Interface replacements in a nanobody designed against a Fistulina hepatica DRBM domain-containing protein

The starting design is a 112-residue nanobody (VHH) that lays its framework and all three CDRs against the strands and neighbouring helices of its target, a DRBM domain-containing protein from Fistulina hepatica ATCC 64428. All structures and binding effects here are computational predictions, not experimental measurements.

Target sequence: MNNQHIDGSVRLNNYLQAKNRLNALNYEQYMEGPRNAPTWTVRVKIDGVVLGSASGRQIHIARDLAANQALETLIQAWGY

Starting design: EVQLVESGGGLVQAGGSLRLSCVASGIDIGKDIMAWYRQPPGNERDWVATIFRKKALYADSVKGRFTVSRDNAKNTLYLQMNSLEPEDTATYYCWDLQDRIWGQGTLVTVSS

Numbering is sequential along each chain and follows no antibody scheme. Target residues are always identified as such; all others belong to the binder.

Framework residues Y37 and W47, with A35, T50 and L57, cover a target loop (D47, G48) and the hydrophobic strand that follows it (V49, V50, L51). I33 of CDR1 and F52 of CDR2 rest against the target helix bearing T73, Q76 and A77. CDR3 reaches target R21, I46, D47 and W78. Salt bridges join D60 to target R43 and R100 to target D47. Each trial modifies the best design so far, called the parent, and is compared with it.

1. The first trial combines G30D in CDR1 with T50Y in CDR2. G30 has no stable target contact, while T50 lies against target V49 and hydrogen-bonds to the backbone of target V50. For this variant, the predicted strength of binding grows, and both replacements are kept. Y50 exchanges the hydrogen bond for packing across target V49, V50 and L51, and K55 gains a hydrogen bond to target Q76. Since D30 stays unengaged, aromatic coverage of the strand is a plausible explanation, although neither replacement is tested alone.

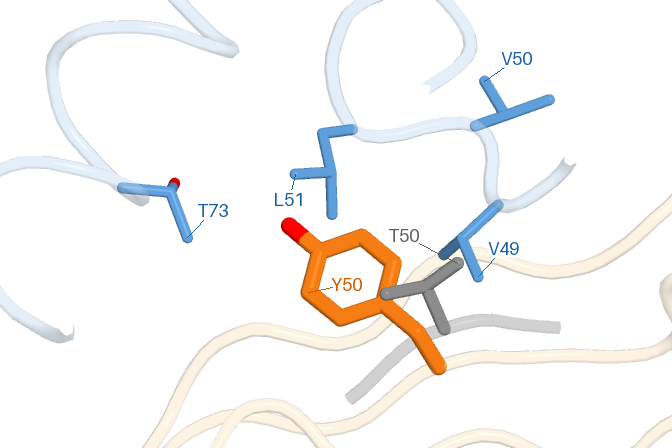
T50Y beside target V49, V50, L51 and T73, with the old side chain gray, the new one orange and target residues blue. In every panel, a dashed line is a polar contact in that particular model; the text goes by what most predictions agree on, which may be fewer bonds.

2. W95Y and Q98Y both alter CDR3. W95 leans on target D47; Q98 rests on target W78 and hydrogen-bonds through its backbone to target R21. In a word, the prediction is better, and this variant becomes the parent. Y95 now hydrogen-bonds to target D47, while Y98 keeps the contacts of the glutamine. A hydroxyl suits a carboxylate and an aromatic ring suits a tryptophan, so either tyrosine may contribute.

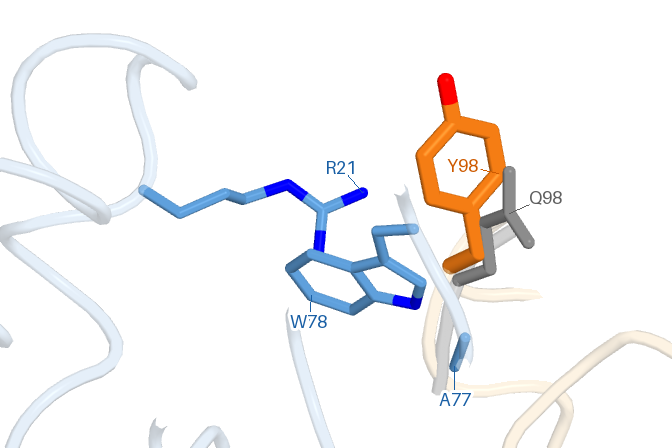
Q98Y with target R21, A77 and W78.

3. F52M and L57F change two hydrophobic CDR2 residues. F52 covers target T73, Q76 and A77, and L57 meets target V50. Computed target engagement is greatly reduced relative to the parent, which is retained. M52 reaches the same helix residues, but F57 makes no lasting contact, and Y50 also loses target V50. Despite some new CDR3 packing, the pair appears to disturb the fit along the strand.

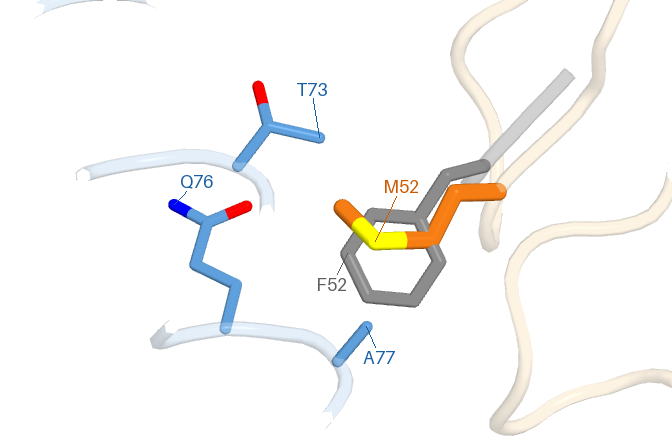
F52M with target T73, Q76 and A77.

4. F52R is paired with K55Q. F52 lies on the target helix, where K55 hydrogen-bonds to target T73 and Q76. With these installed, the nanobody is expected to be an inferior binder, and the parent stands. R52 hydrogen-bonds to target Q76 but leaves target T73, and Q55 only grazes both. The new polar bonds apparently do not repay the combined loss of the ring and the lysine.

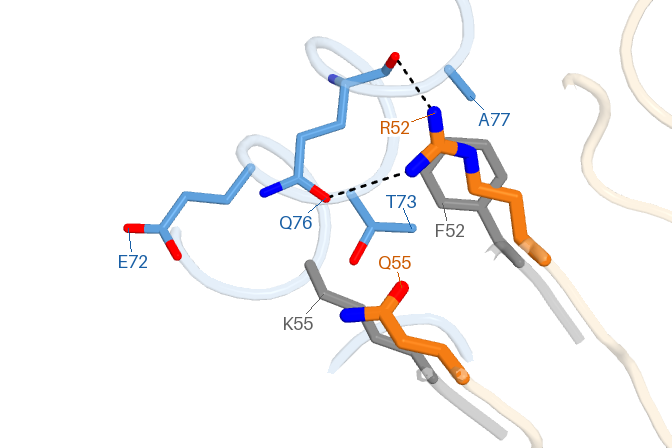
F52R and K55Q near target E72, T73, Q76 and A77.

5. I33N and A35G modify CDR1. I33 spans target L51, T73 and A77, whereas A35 just brushes target V49. For this variant, the predicted strength of binding shrinks sharply, and neither replacement is kept. N33 contacts target A77 and bonds to its backbone but abandons the other two residues; G35 has no stable partner. Y37 and Y50 also lose strand packing, suggesting that removing nonpolar bulk loosens the centre of the interface.

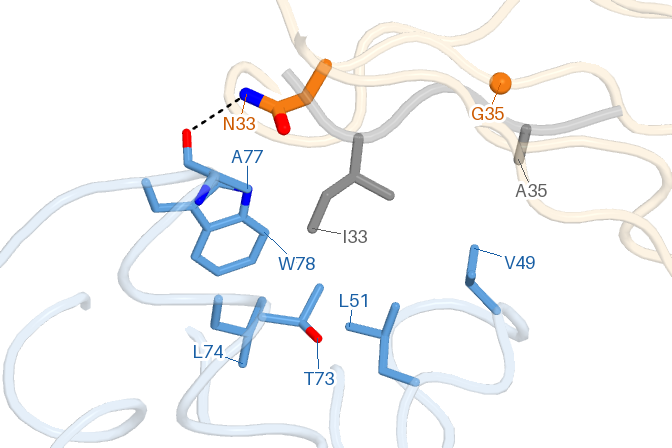
I33N and A35G with target V49, L51, T73 and A77.

6. I33P and A35R replace the same residues, the isoleucine between target strand and helix and the alanine beside target V49. In brief, the prediction is far worse, so the parent remains. The variant cannot be placed reliably on the target, leaving its contacts unknown. Proline may distort the backbone, and arginine may be too large and charged for this site.

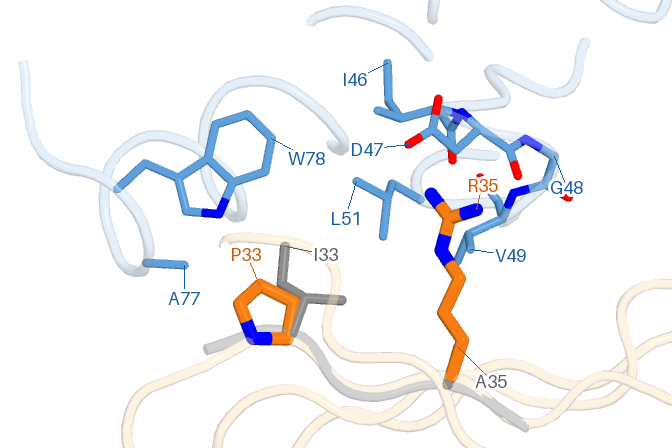
I33P and A35R laid onto the parent's pose, near target D47, V49, L51 and A77.

7. K55L accompanies Y98N. K55 hydrogen-bonds to target T73 and Q76, and Y98 contacts target R21 and W78. Modelled engagement is reduced relative to the parent, and the pair is dropped. L55, whose side chain cannot hydrogen-bond, disengages. N98 adds bonds to target W78 and the backbone of target A77, but D32 and L97 lose target W78. The cost could arise at either position.

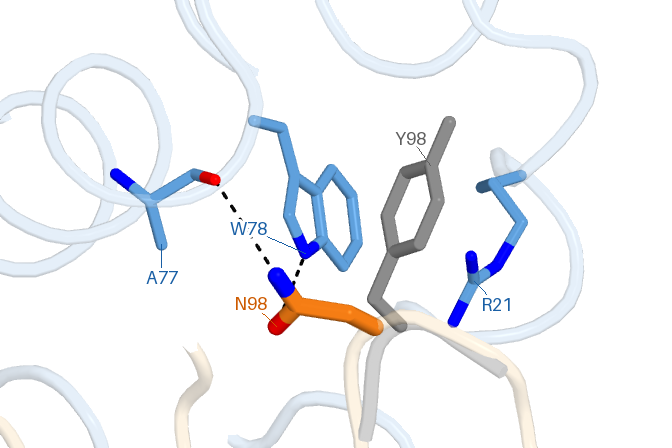
Y98N beside target R21, A77 and W78.

8. R53E reverses a CDR2 charge that lightly touches target Q76, and Y98A removes the ring beside target W78. With both installed, the design is predicted to be a poorer binder and is not carried forward. E53 has no stable contact, and L57 loses target V50. A98 keeps the backbone bond to target R21 and still meets target W78. Its smaller surface may matter, as may the charge reversal.

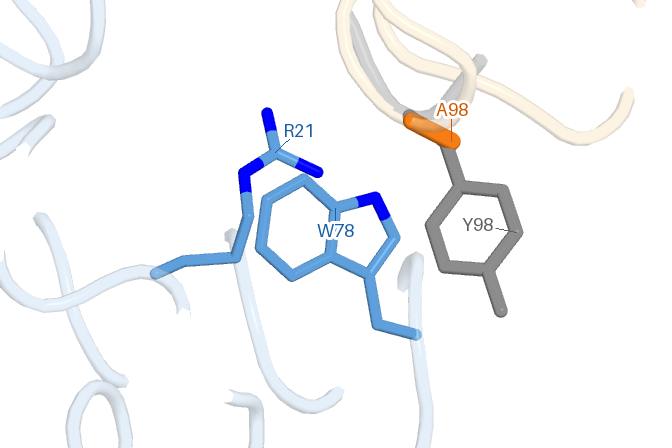
Y98A with target R21 and W78.

9. F52A trims the side chain lying on target T73, Q76 and A77, while Y98W enlarges the one on target W78. For this variant, the computed strength of binding shrinks, leaving the parent in place. A52 scarcely reaches target T73, and W98 finds no additional partner. A larger ring in CDR3 probably cannot compensate for uncovering the helix.

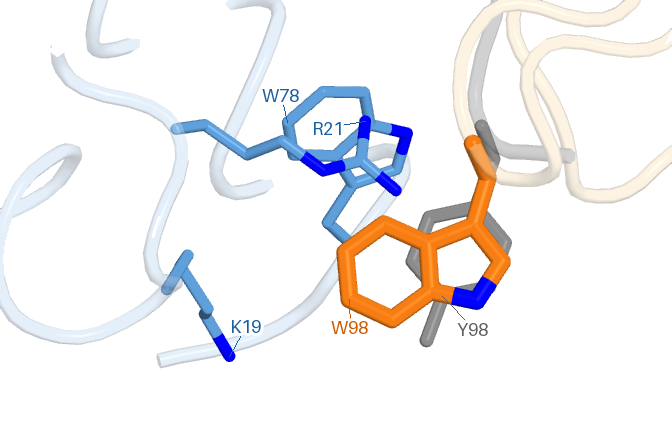
Y98W near target K19, R21 and W78.

10. I33L and Y98L introduce two leucines. I33 sits against target L51, T73 and A77, and Y98 against target W78. Summed up, the prediction is much worse, and both are discarded. L33 exchanges target T73 for target W78, K55 loses its bond to target Q76, and L98 keeps the tyrosine's partners. Both sites remain hydrophobic, so side-chain shape seems to matter at one or both.

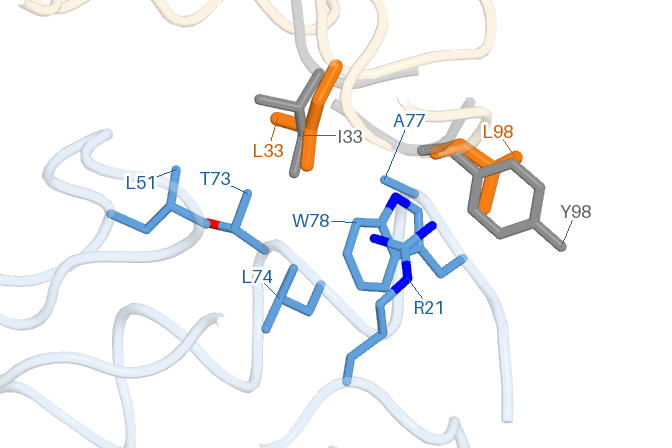
I33L and Y98L with target R21, L51, T73, A77 and W78.

11. Y98D and R100K both fall in CDR3. Y98 contacts target R21 and W78; R100 forms a salt bridge with target D47 and lies against target R21 despite their like charges. Predicted engagement falls far below that of the parent, which is kept. No dependable binding geometry emerges, so contacts cannot explain the result. Aspartate may be a poor neighbour for the tryptophan, and lysine may not reproduce the salt bridge.

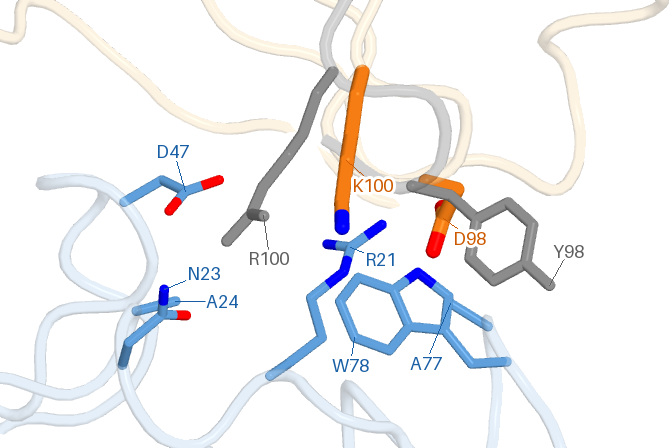
Y98D and R100K laid onto the parent's pose, near target R21, N23, D47 and W78.

12. D32N and D99G remove two negative charges. D32 in CDR1 hydrogen-bonds to target W78, and D99 in CDR3 skims target R21. With these installed, the nanobody is expected to be a superior binder, and it becomes the parent. N32 has no stable contact, G99 remains marginal, and K55 loses its bond to target Q76, while R100 gains one to target N23. The contacts do not readily explain the gain, since that new bond also appears in trials 5, 8 and 9. Altered charge or loop flexibility may contribute.

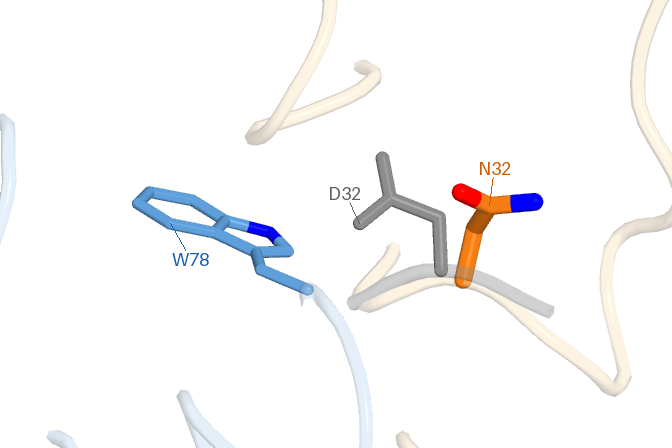
D32N beside target W78.

13. F52M returns, now with K55T. In the parent, F52 covers target T73, Q76 and A77, and K55 hydrogen-bonds to target T73. For this variant, the predicted strength of binding shrinks greatly, and the parent is unchanged. M52 retains only target Q76 and A77, and the short T55 disengages. Neither position now holds target T73, which plausibly weakens the grip on the helix.

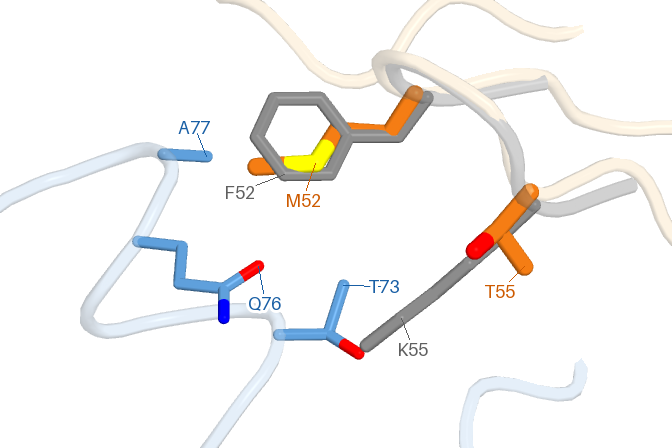
F52M and K55T with target T73, Q76 and A77.

14. L57V is combined with R100K. L57 rests on target V50, and R100 engages target R21, N23 and D47. In a word, the prediction is neutral, and the parent is retained. V57 hardly reaches target V50, and K100 stays against target R21 without the salt bridge or hydrogen bond. These interactions seem dispensable here, as does the K55 bond to target T73, which also disappears. This casts suspicion on Y98D in trial 11, although the parents differ.

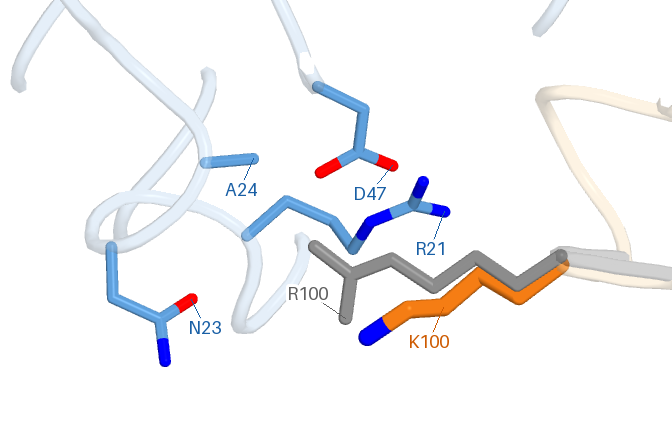
R100K near target R21, N23, A24 and D47.

15. K31S and I33L alter CDR1, where K31 grazes target A77 and I33 bridges target L51, T73 and A77. Computed engagement is reduced relative to the parent, and neither is adopted. S31 remains peripheral, while L33 again misses target T73, as does F52. Together with trial 10, this suggests that the branching of isoleucine fits the site better than that of leucine.

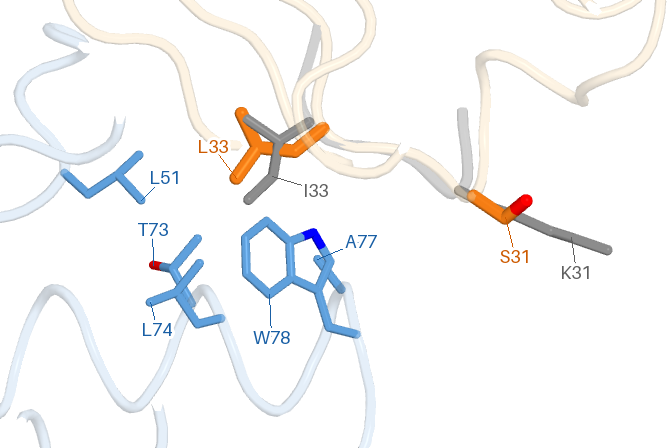
K31S and I33L with target L51, T73, A77 and W78.

16. A56I enlarges a CDR2 residue with no stable target contact, and Y95W restores the original tryptophan where tyrosine hydrogen-bonds to target D47. With both installed, the design is predicted to be an inferior binder and is set aside. I56 stays unengaged, and W95 only brushes target D47. The result agrees with a useful role for the tyrosine hydroxyl, though an indirect effect of I56 is possible.

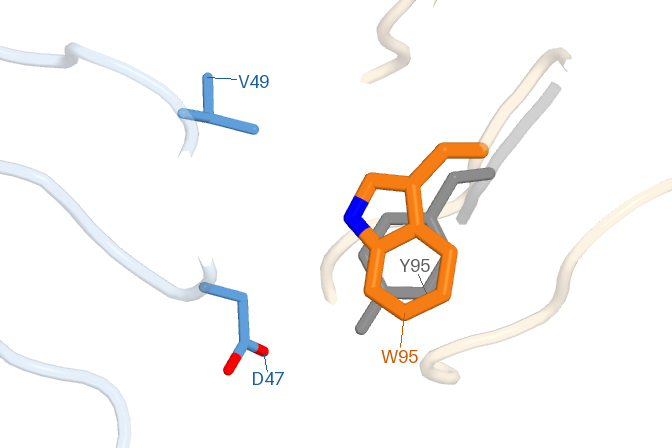
Y95W beside target D47 and V49.

17. L97I and G99E change CDR3. L97 nestles against target I46, D47 and W78, with a backbone bond to target R21, which G99 touches lightly. For this variant, the modelled strength of binding shrinks steeply, and the parent stays. I97 keeps the backbone bond and target W78 but trades target I46 and D47 for target V49. E99 has no lasting contact, and R100 loses target N23. Changed branching, loss of glycine's flexibility or the restored negative charge could each be responsible.

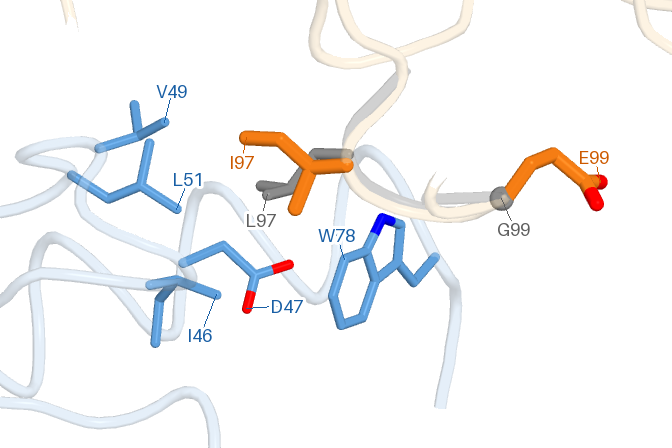
L97I and G99E with target I46, D47, V49 and W78.

The best design overall comes from trial 12 and carries G30D, D32N, T50Y, W95Y, Q98Y and D99G. It is predicted to bind far better than the starting design, and its interface is modelled with confidence.

Final design: EVQLVESGGGLVQAGGSLRLSCVASGIDIDKNIMAWYRQPPGNERDWVAYIFRKKALYADSVKGRFTVSRDNAKNTLYLQMNSLEPEDTATYYCYDLYGRIWGQGTLVTVSS

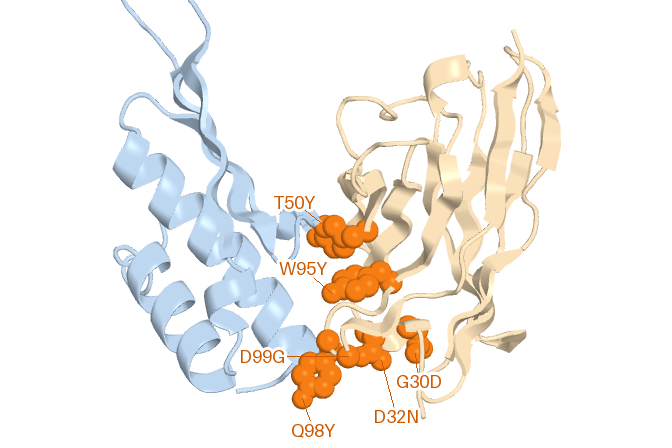
The whole final complex, with the target pale blue, the binder pale orange and side chains that differ from the start as orange spheres.

Against this target, the predictions favor a closely fitted hydrophobic centre. Aromatic Y37, W47 and Y50 cover the target strand from V49 to L51, a β-branched I33 spans strand and helix, and the F52 ring lies across target T73, Q76 and A77. In CDR3, they favor a hydrogen-bonding tyrosine at 95 facing target D47, leucine at 97 between target I46 and W78, and tyrosine at 98 against target W78, with the loop backbone bonding to target R21. At the edges, the preferred designs keep lysine at 55 and have uncharged residues at 32 and 99, while 57 and 100 tolerate a conservative pair of replacements.

Because every replacement is tested with another, these individual preferences remain inferences. The predictions disfavor variants that reshape 33 or 97, remove the ring at 52, place a bulky charge at 35 or add acidic residues at 98 or 99. They also suggest that extra hydrogen bonds to the target helix are a poor exchange for well-matched nonpolar packing.